Designing a nanobody against an actinomycete acyl carrier protein

The target is an acyl carrier protein from Actinomycetes, possibly a single domain of it: MGSPVPPSRPEPLTQPDPLTQTRPPGPPGRAEVIGMLAGFGDRGTGEVGETLDSLELTWLITQVEQRYGVELDLSDEVFAHMGTVTGAVDTLARVLPGASGHG

The starting binder is a 118-residue nanobody: QVQLQESGGGLVQAGGSLRLSCAGSGRTDSINIMAWFRQAPGKEREFVSSINIRNGRTVYRDSVKGRFTIARDNAANAVYLQMNSLKPEDTAVYYCAANLRGEQSSYWGQGTQVTVSS

The predicted pose of the binder on its target:
Amino acid sequence: MGSPVPPSRPEPLTQPDPLTQTRPPGPPGRAEVIGMLAGFGDRGTGEVGETLDSLELTWLITQVEQRYGVELDLSDEVFAHMGTVTGAVDTLARVLPGASGHG
Amino acid sequence: QVQLQESGGGLVQAGGSLRLSCAGSGRTDSINIMAWFRQAPGKEREFVSSINIRNGRTVYRDSVKGRFTIARDNAANAVYLQMNSLKPEDTAVYYCAANLRGEQSSYWGQGTQVTVSS
Repeated sequence: MGSPVPPSRPEPLTQPDPLTQTRPPGPPGRAEVIGMLAGFGDRGTGEVGETLDSLELTWLITQVEQRYGVELDLSDEVFAHMGTVTGAVDTLARVLPGASGHG
Repeated sequence: QVQLQESGGGLVQAGGSLRLSCAGSGRTDSINIMAWFRQAPGKEREFVSSINIRNGRTVYRDSVKGRFTIARDNAANAVYLQMNSLKPEDTAVYYCAANLRGEQSSYWGQGTQVTVSS
């Protein structure tokens, strides 16, 4: 009988918590945003449209804050630019702590 | 279907407090998120606060953070908006909104007037 089985993955020196299981340092890409939006109304990802209504946007913000452990600044300017999936991806890439500095 | 009914609006002096309630009826066990929006005369409706019914996570617009608190009833079919340190700029009709699981449309209440006098 071999050694006790460690966790199913090799451990790096810093193993992330389950709340950050996918890609915690980087802002969400388009597919990730669509995936979070699909939870609004329990939709398939193919049912997520480009235009977001106000409550759908609120849902997305909730999902992002939970996933990244942050409080987003929710100014009028932010809401004006996040009315589409494309705008949301762009805005989140600018306001979340960036993985771009880590390469 | 869900029907939403707001209450608790009124006239208050600047610096005062009000507590808004939103009671849901109908298929309330399917509610995913509940939120408050407001609309002042001649302005577009704007987000105020929301609560994720599944996990209790709250979100606030910057201008109300620290002054307003959204919380839900233990039954999860009603929410409250505690509004403290009210300012004349908070004057608006406040609307409750909900999204249900399995539906892409939102449900809206009729609104309750909040007037903050200086």

All structures and binding changes here come from computation, not experiment. Numbering runs sequentially along each chain, without an antibody scheme.

The nanobody sits against the helical surface formed by target S54 to Q66. From CDR1, N32 and I33 meet target W59, while CDR2 reaches target I61, T62, E65 and Q66. CDR3 lies along target L55 and the loop from F40 to R43. The framework adds packing through F37 and F47, and its R61 and K65 form salt bridges with target D76 and E71.

1. Is A97R expected to enhance or reduce affinity? Result: It is expected to reduce it sharply. A97 in CDR3 only grazes target L55, and with arginine no reliable pose emerges. A long, charged side chain probably cannot fit beside that leucine.

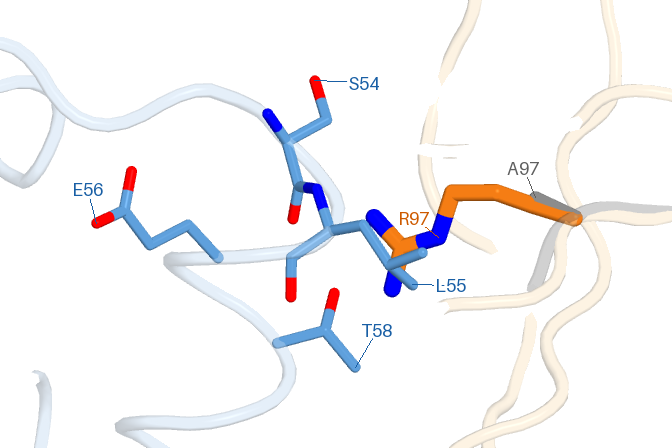
A97R on the earlier pose near target S54, L55 and T58, with the old side chain gray, the new one orange and target residues blue. Here and below, any dashes link polar atoms that lie close in one sampled model; the description keeps to bonds found in a majority of the models.

2. Does N99S weaken the interaction? Result: No, it is predicted to be essentially unaffected. N99 in CDR3 rests against target F40 and L55, whereas serine hydrogen-bonds to target D53 in a different pose. The starting design stays.

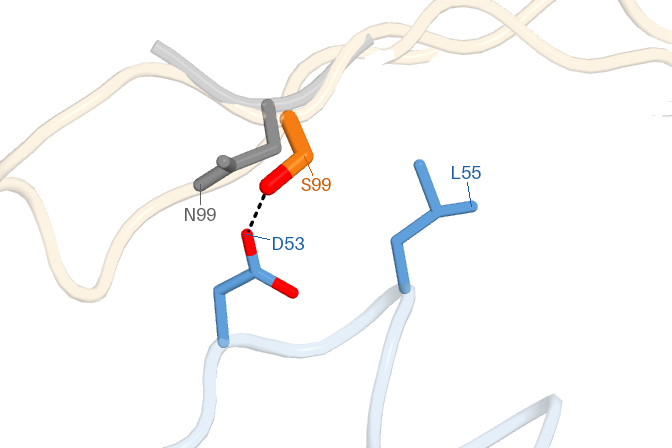
N99S near target D53 and L55, with the old binder overlaid on the new pose.

3. Would N32V with G102E raise or lower binding? Result: Lower it, the prediction says. N32 lies against target W59, and G102 in CDR3 makes a backbone hydrogen bond with target G41. The candidate has no dependable pose, and either replacement could be responsible.

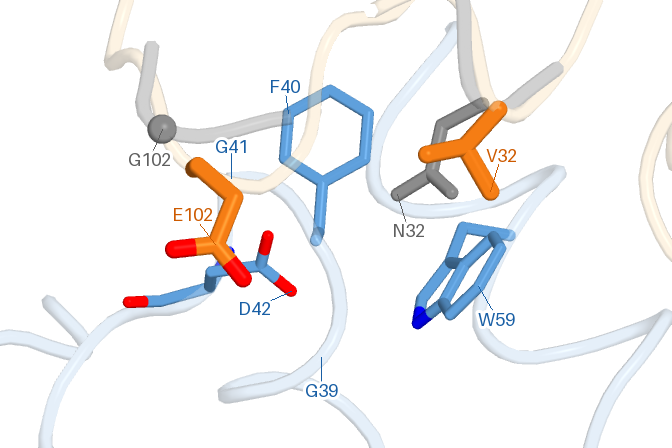
N32V and G102E on the earlier pose, near target G41, D42 and W59.

4. Is N99D harmful or helpful? Result: Very harmful, as modelled. Asparagine touches target F40 and L55, but the similarly shaped aspartate yields no convincing pose. Its negative charge may be unwelcome beside these hydrophobic residues.

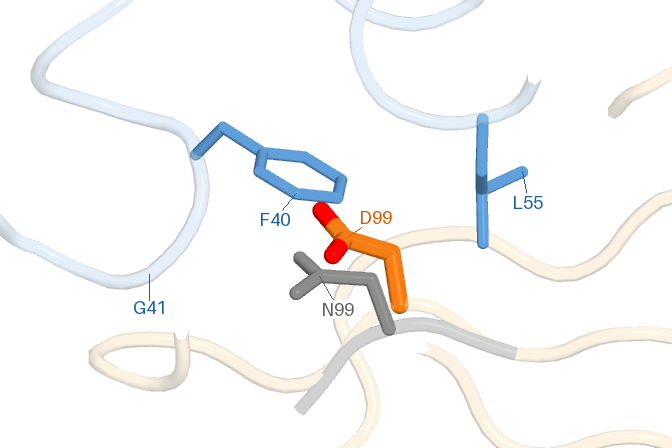
N99D on the earlier pose, near target F40, G41 and L55.

5. Does the N32Y candidate show enhanced affinity? Result: No, predicted affinity is greatly diminished. A ring might seem a natural partner for target W59, which N32 touches, yet the pose becomes uncertain. Tyrosine may be too broad and rigid here.

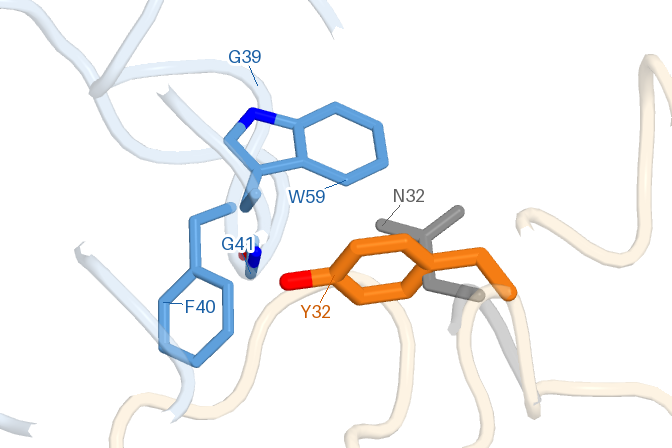
N32Y on the earlier pose, near target G39, F40 and W59.

6. Is I33L expected to enhance or reduce affinity? Result: It is expected to enhance it greatly, making this the best design so far. Both side chains nestle against target L55, T58 and W59, so the contacts alone do not explain the gain. Leucine branches farther from the backbone and may fit more comfortably.

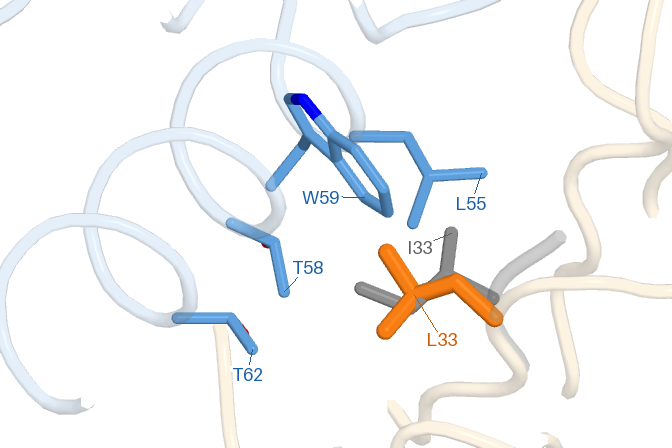
I33L beside target L55, T58 and W59.

7. Does N55T with N99V weaken the interaction? Result: Yes, it is predicted to weaken. Binder N55 in CDR2 hydrogen-bonds to target Q66, while threonine finds no lasting partner. V99 keeps contact with target F40 and L55, but L33 slips off target L55 and T58. Either loss could contribute.

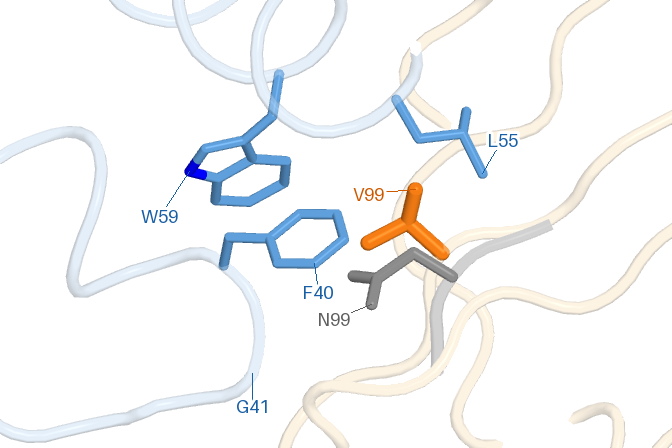
N99V beside target F40, L55 and W59.

8. Relative to the best design so far, would Q104T raise or lower binding? Result: Raise it, by prediction, so T104 is carried forward. Both residues lean on target R43 from CDR3, leaving the cause unclear. The shorter threonine may have less flexibility to lose on binding.

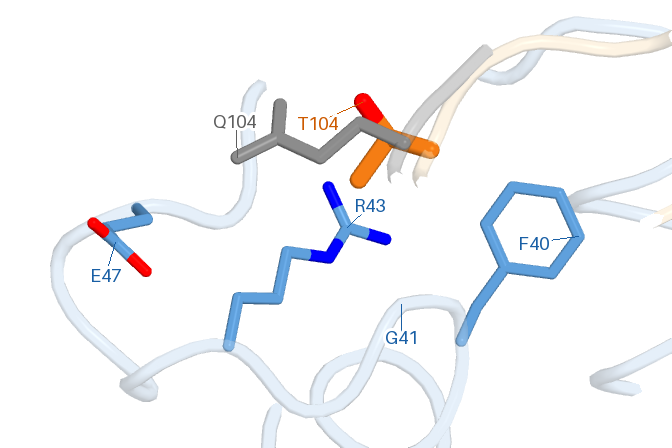
Q104T beside target F40, G41 and R43.

9. Is N52K with R57S harmful or helpful? Result: Very harmful, according to the model. In CDR2, N52 merely brushes target W59 and T62, whereas lysine presses against both and hydrogen-bonds to target Q66. S57 swaps arginine's packing on that glutamine for a hydrogen bond. Framework R61 leaves target F79, so the local gains may come at the expense of the wider fit.

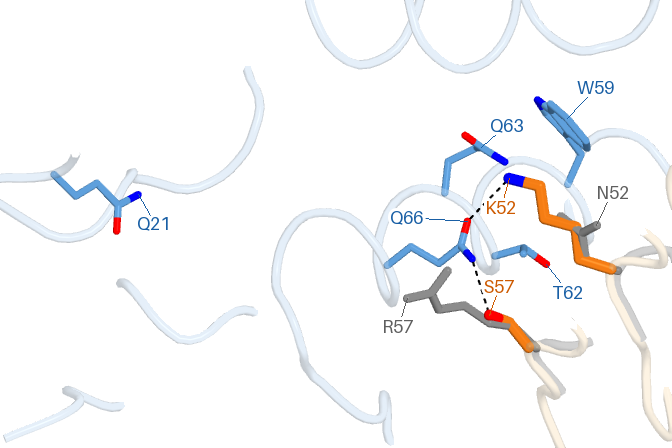
N52K and R57S beside target W59, T62 and Q66.

10. Does the candidate with E103I and S106G show enhanced affinity? Result: No, computed affinity is comparable, and neither replacement is kept. CDR3 position 103 skims target G41 with either side chain. Glycine gives up most of S106's contact with target L55, and N32 leaves target W59, apparently at little net cost.

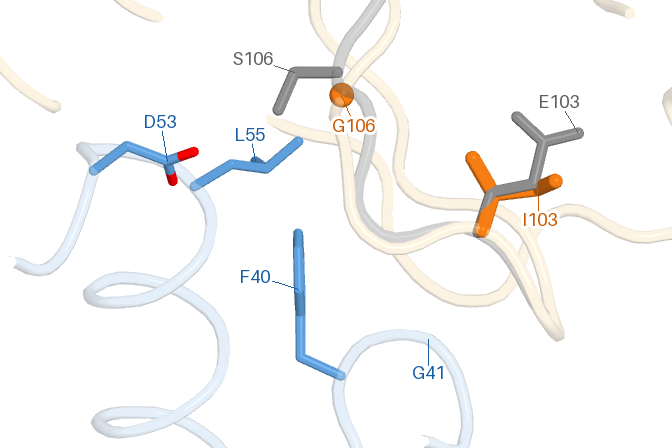
S106G and E103I near target F40, G41 and L55.

11. Is N32R with R57Y expected to enhance or reduce affinity? Result: It is expected to enhance it, and both replacements are carried forward. R32 retains the contact with target W59, adding a salt bridge to target D42 and a hydrogen bond to the target G39 backbone. Where R57 rests on target Q66, tyrosine spreads across target T62, E65 and Q66 and hydrogen-bonds to E65. Both changes plausibly help, though their shares are unknown.

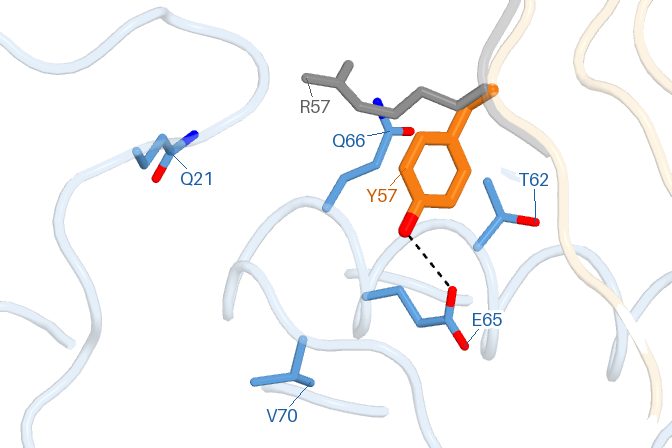
R57Y beside target T62, E65 and Q66.

12. Does Y57N weaken the interaction? Result: Yes, severely, in the prediction. Asparagine keeps none of tyrosine's steady contacts with target T62, E65 and Q66, and binder K65 loses its salt bridge to target E71. This suggests that position 57 needs enough reach to cover the helix.

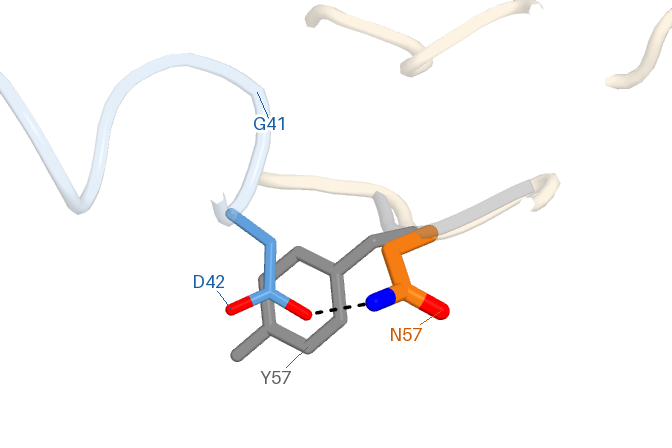
Y57N with the old binder overlaid on the new pose, showing target G41 and D42.

13. Would R32H with L33I raise or lower binding? Result: It is predicted to lower it. Histidine touches target F40 and W59 and bonds to the target G41 backbone, but lacks arginine's links to target D42 and G39. I33 adds target L55 to leucine's contacts with target T58 and W59. Losing the salt bridge may matter, though this candidate also undoes the favorable replacement from candidate 6.

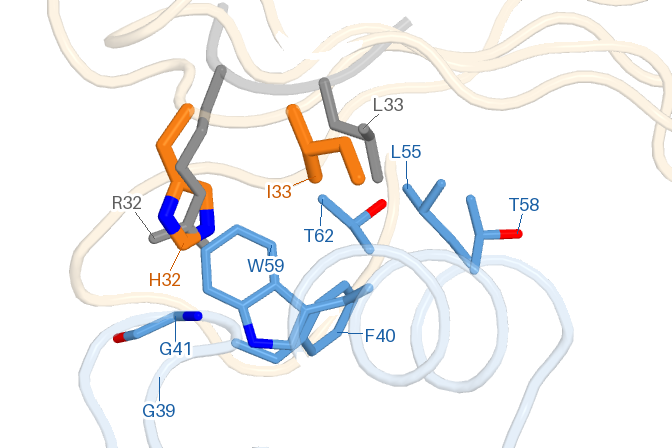
R32H and L33I beside target F40, G41, L55, T58 and W59.

14. Is V59Y with E103H harmful or helpful? Result: It is computed to be very harmful. Binder V59 in CDR2 fits against target I61, T62 and E65, while E103 only skirts target F40 and G41. No trustworthy pose remains. Crowding by tyrosine is plausible, but histidine's part cannot be separated.

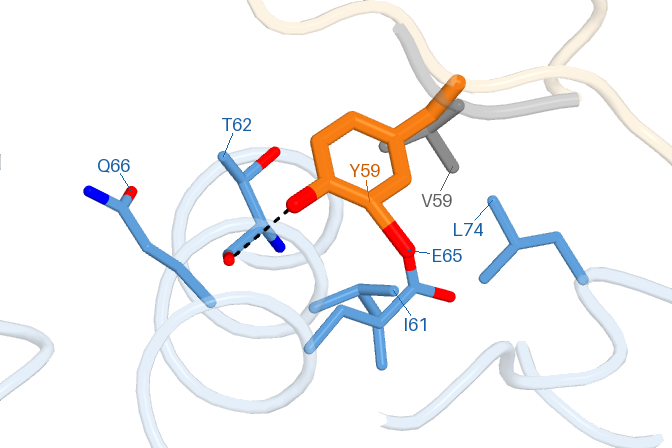
V59Y beside target I61, T62 and E65.

15. Does the S50L candidate show enhanced affinity? Result: No, modelled affinity is much diminished. S50 in CDR2 scarcely reaches target T58 and T62. Leucine packs against both, but L33 loses target T58, suggesting that the added bulk displaces a useful neighbor.

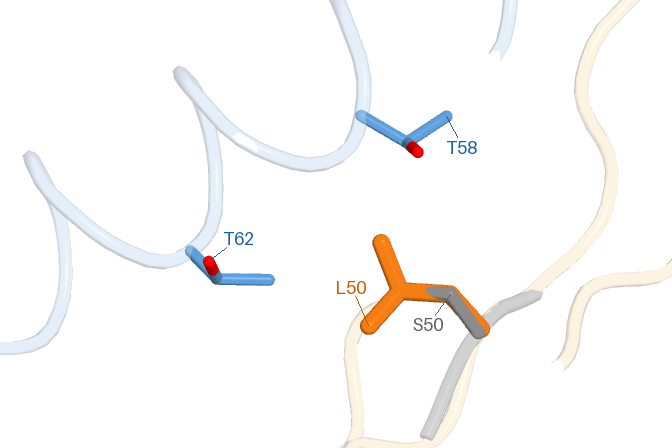
S50L beside target T58 and T62.

16. Is N99D with G102S expected to enhance or reduce affinity? Result: It is expected to reduce it. D99 still touches target F40, and S102 turns glycine's faint contact with target D42 into hydrogen bonds, but T104 comes off target F40. Given candidate 4, aspartate is the likelier cause.

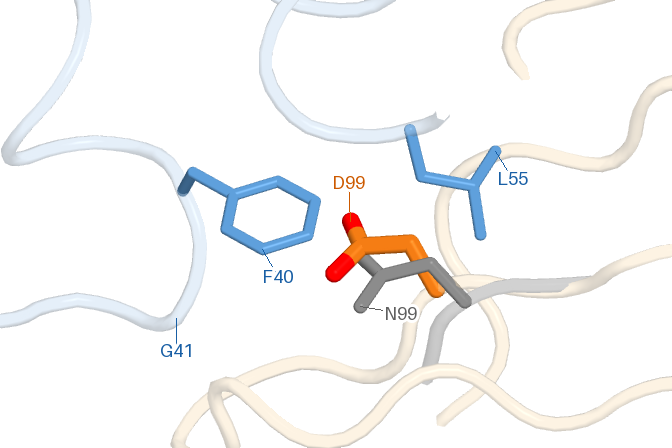
N99D beside target F40, G41 and L55.

17. Does S50A with E103Q weaken the interaction? Result: Yes, the predicted weakening is large. Both positions touch the target only lightly, 50 at T58 and 103 at G41, before and after. Framework contacts with target S54, S75 and F79 disappear, which the local changes do not readily explain.

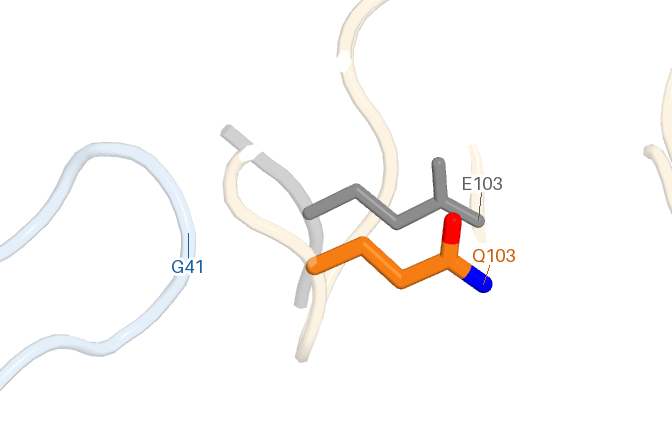
E103Q near target G41.

18. Would N52I with Y57Q raise or lower binding? Result: Lower it substantially, the model indicates. N52 has only slight contact with target W59, while Y57 covers target T62, E65 and Q66. The candidate cannot be placed with confidence. Removing the ring may hurt, as in candidate 12, though isoleucine could contribute too.

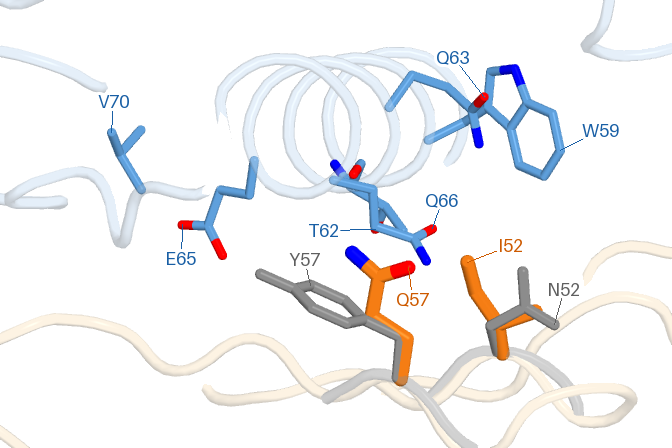
Y57Q and N52I on the earlier pose, near target W59, T62, E65 and Q66.

The best design overall is candidate 11, which carries N32R, I33L, R57Y and Q104T. It has a confidently modelled interface and is predicted to bind far better than the start.

Its sequence is: QVQLQESGGGLVQAGGSLRLSCAGSGRTDSIRLMAWFRQAPGKEREFVSSINIRNGYTVYRDSVKGRFTIARDNAANAVYLQMNSLKPEDTAVYYCAANLRGETSSYWGQGTQVTVSS

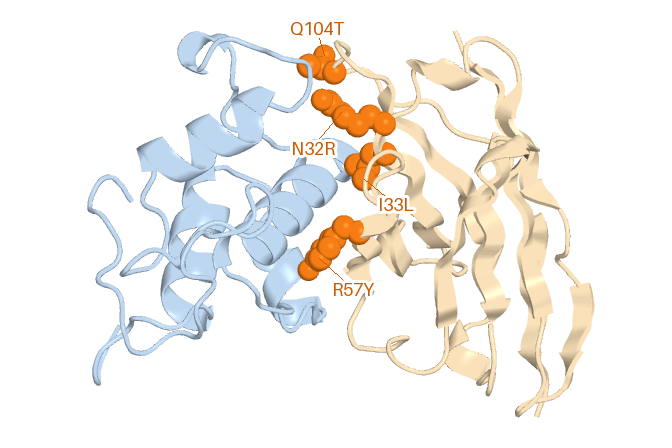
The final complex, with the target pale blue, the binder pale orange and side chains that differ from the start as orange spheres.

What does this target want from a binder? The predictions favor leucine at binder position 33 against target T58 and W59, and a compact threonine at 104 beside target F40 and R43. As a pair, they favor arginine at 32, reaching target D42, and tyrosine at 57, lying across target T62, E65 and Q66. Binder V59, F37 and F47 supply hydrophobic packing, and R61 and K65 pair with target D76 and E71, although the framework positions are not varied here.

The predictions also favor keeping binder A97 small, S50 as serine and position 99 neutral and polar. They argue against arginine at 97, aspartate at 99, tyrosine at 32, leucine at 50 and asparagine at 57. Extra contacts at one position are a poor guide on their own, since several candidates gain them while losing their hold elsewhere.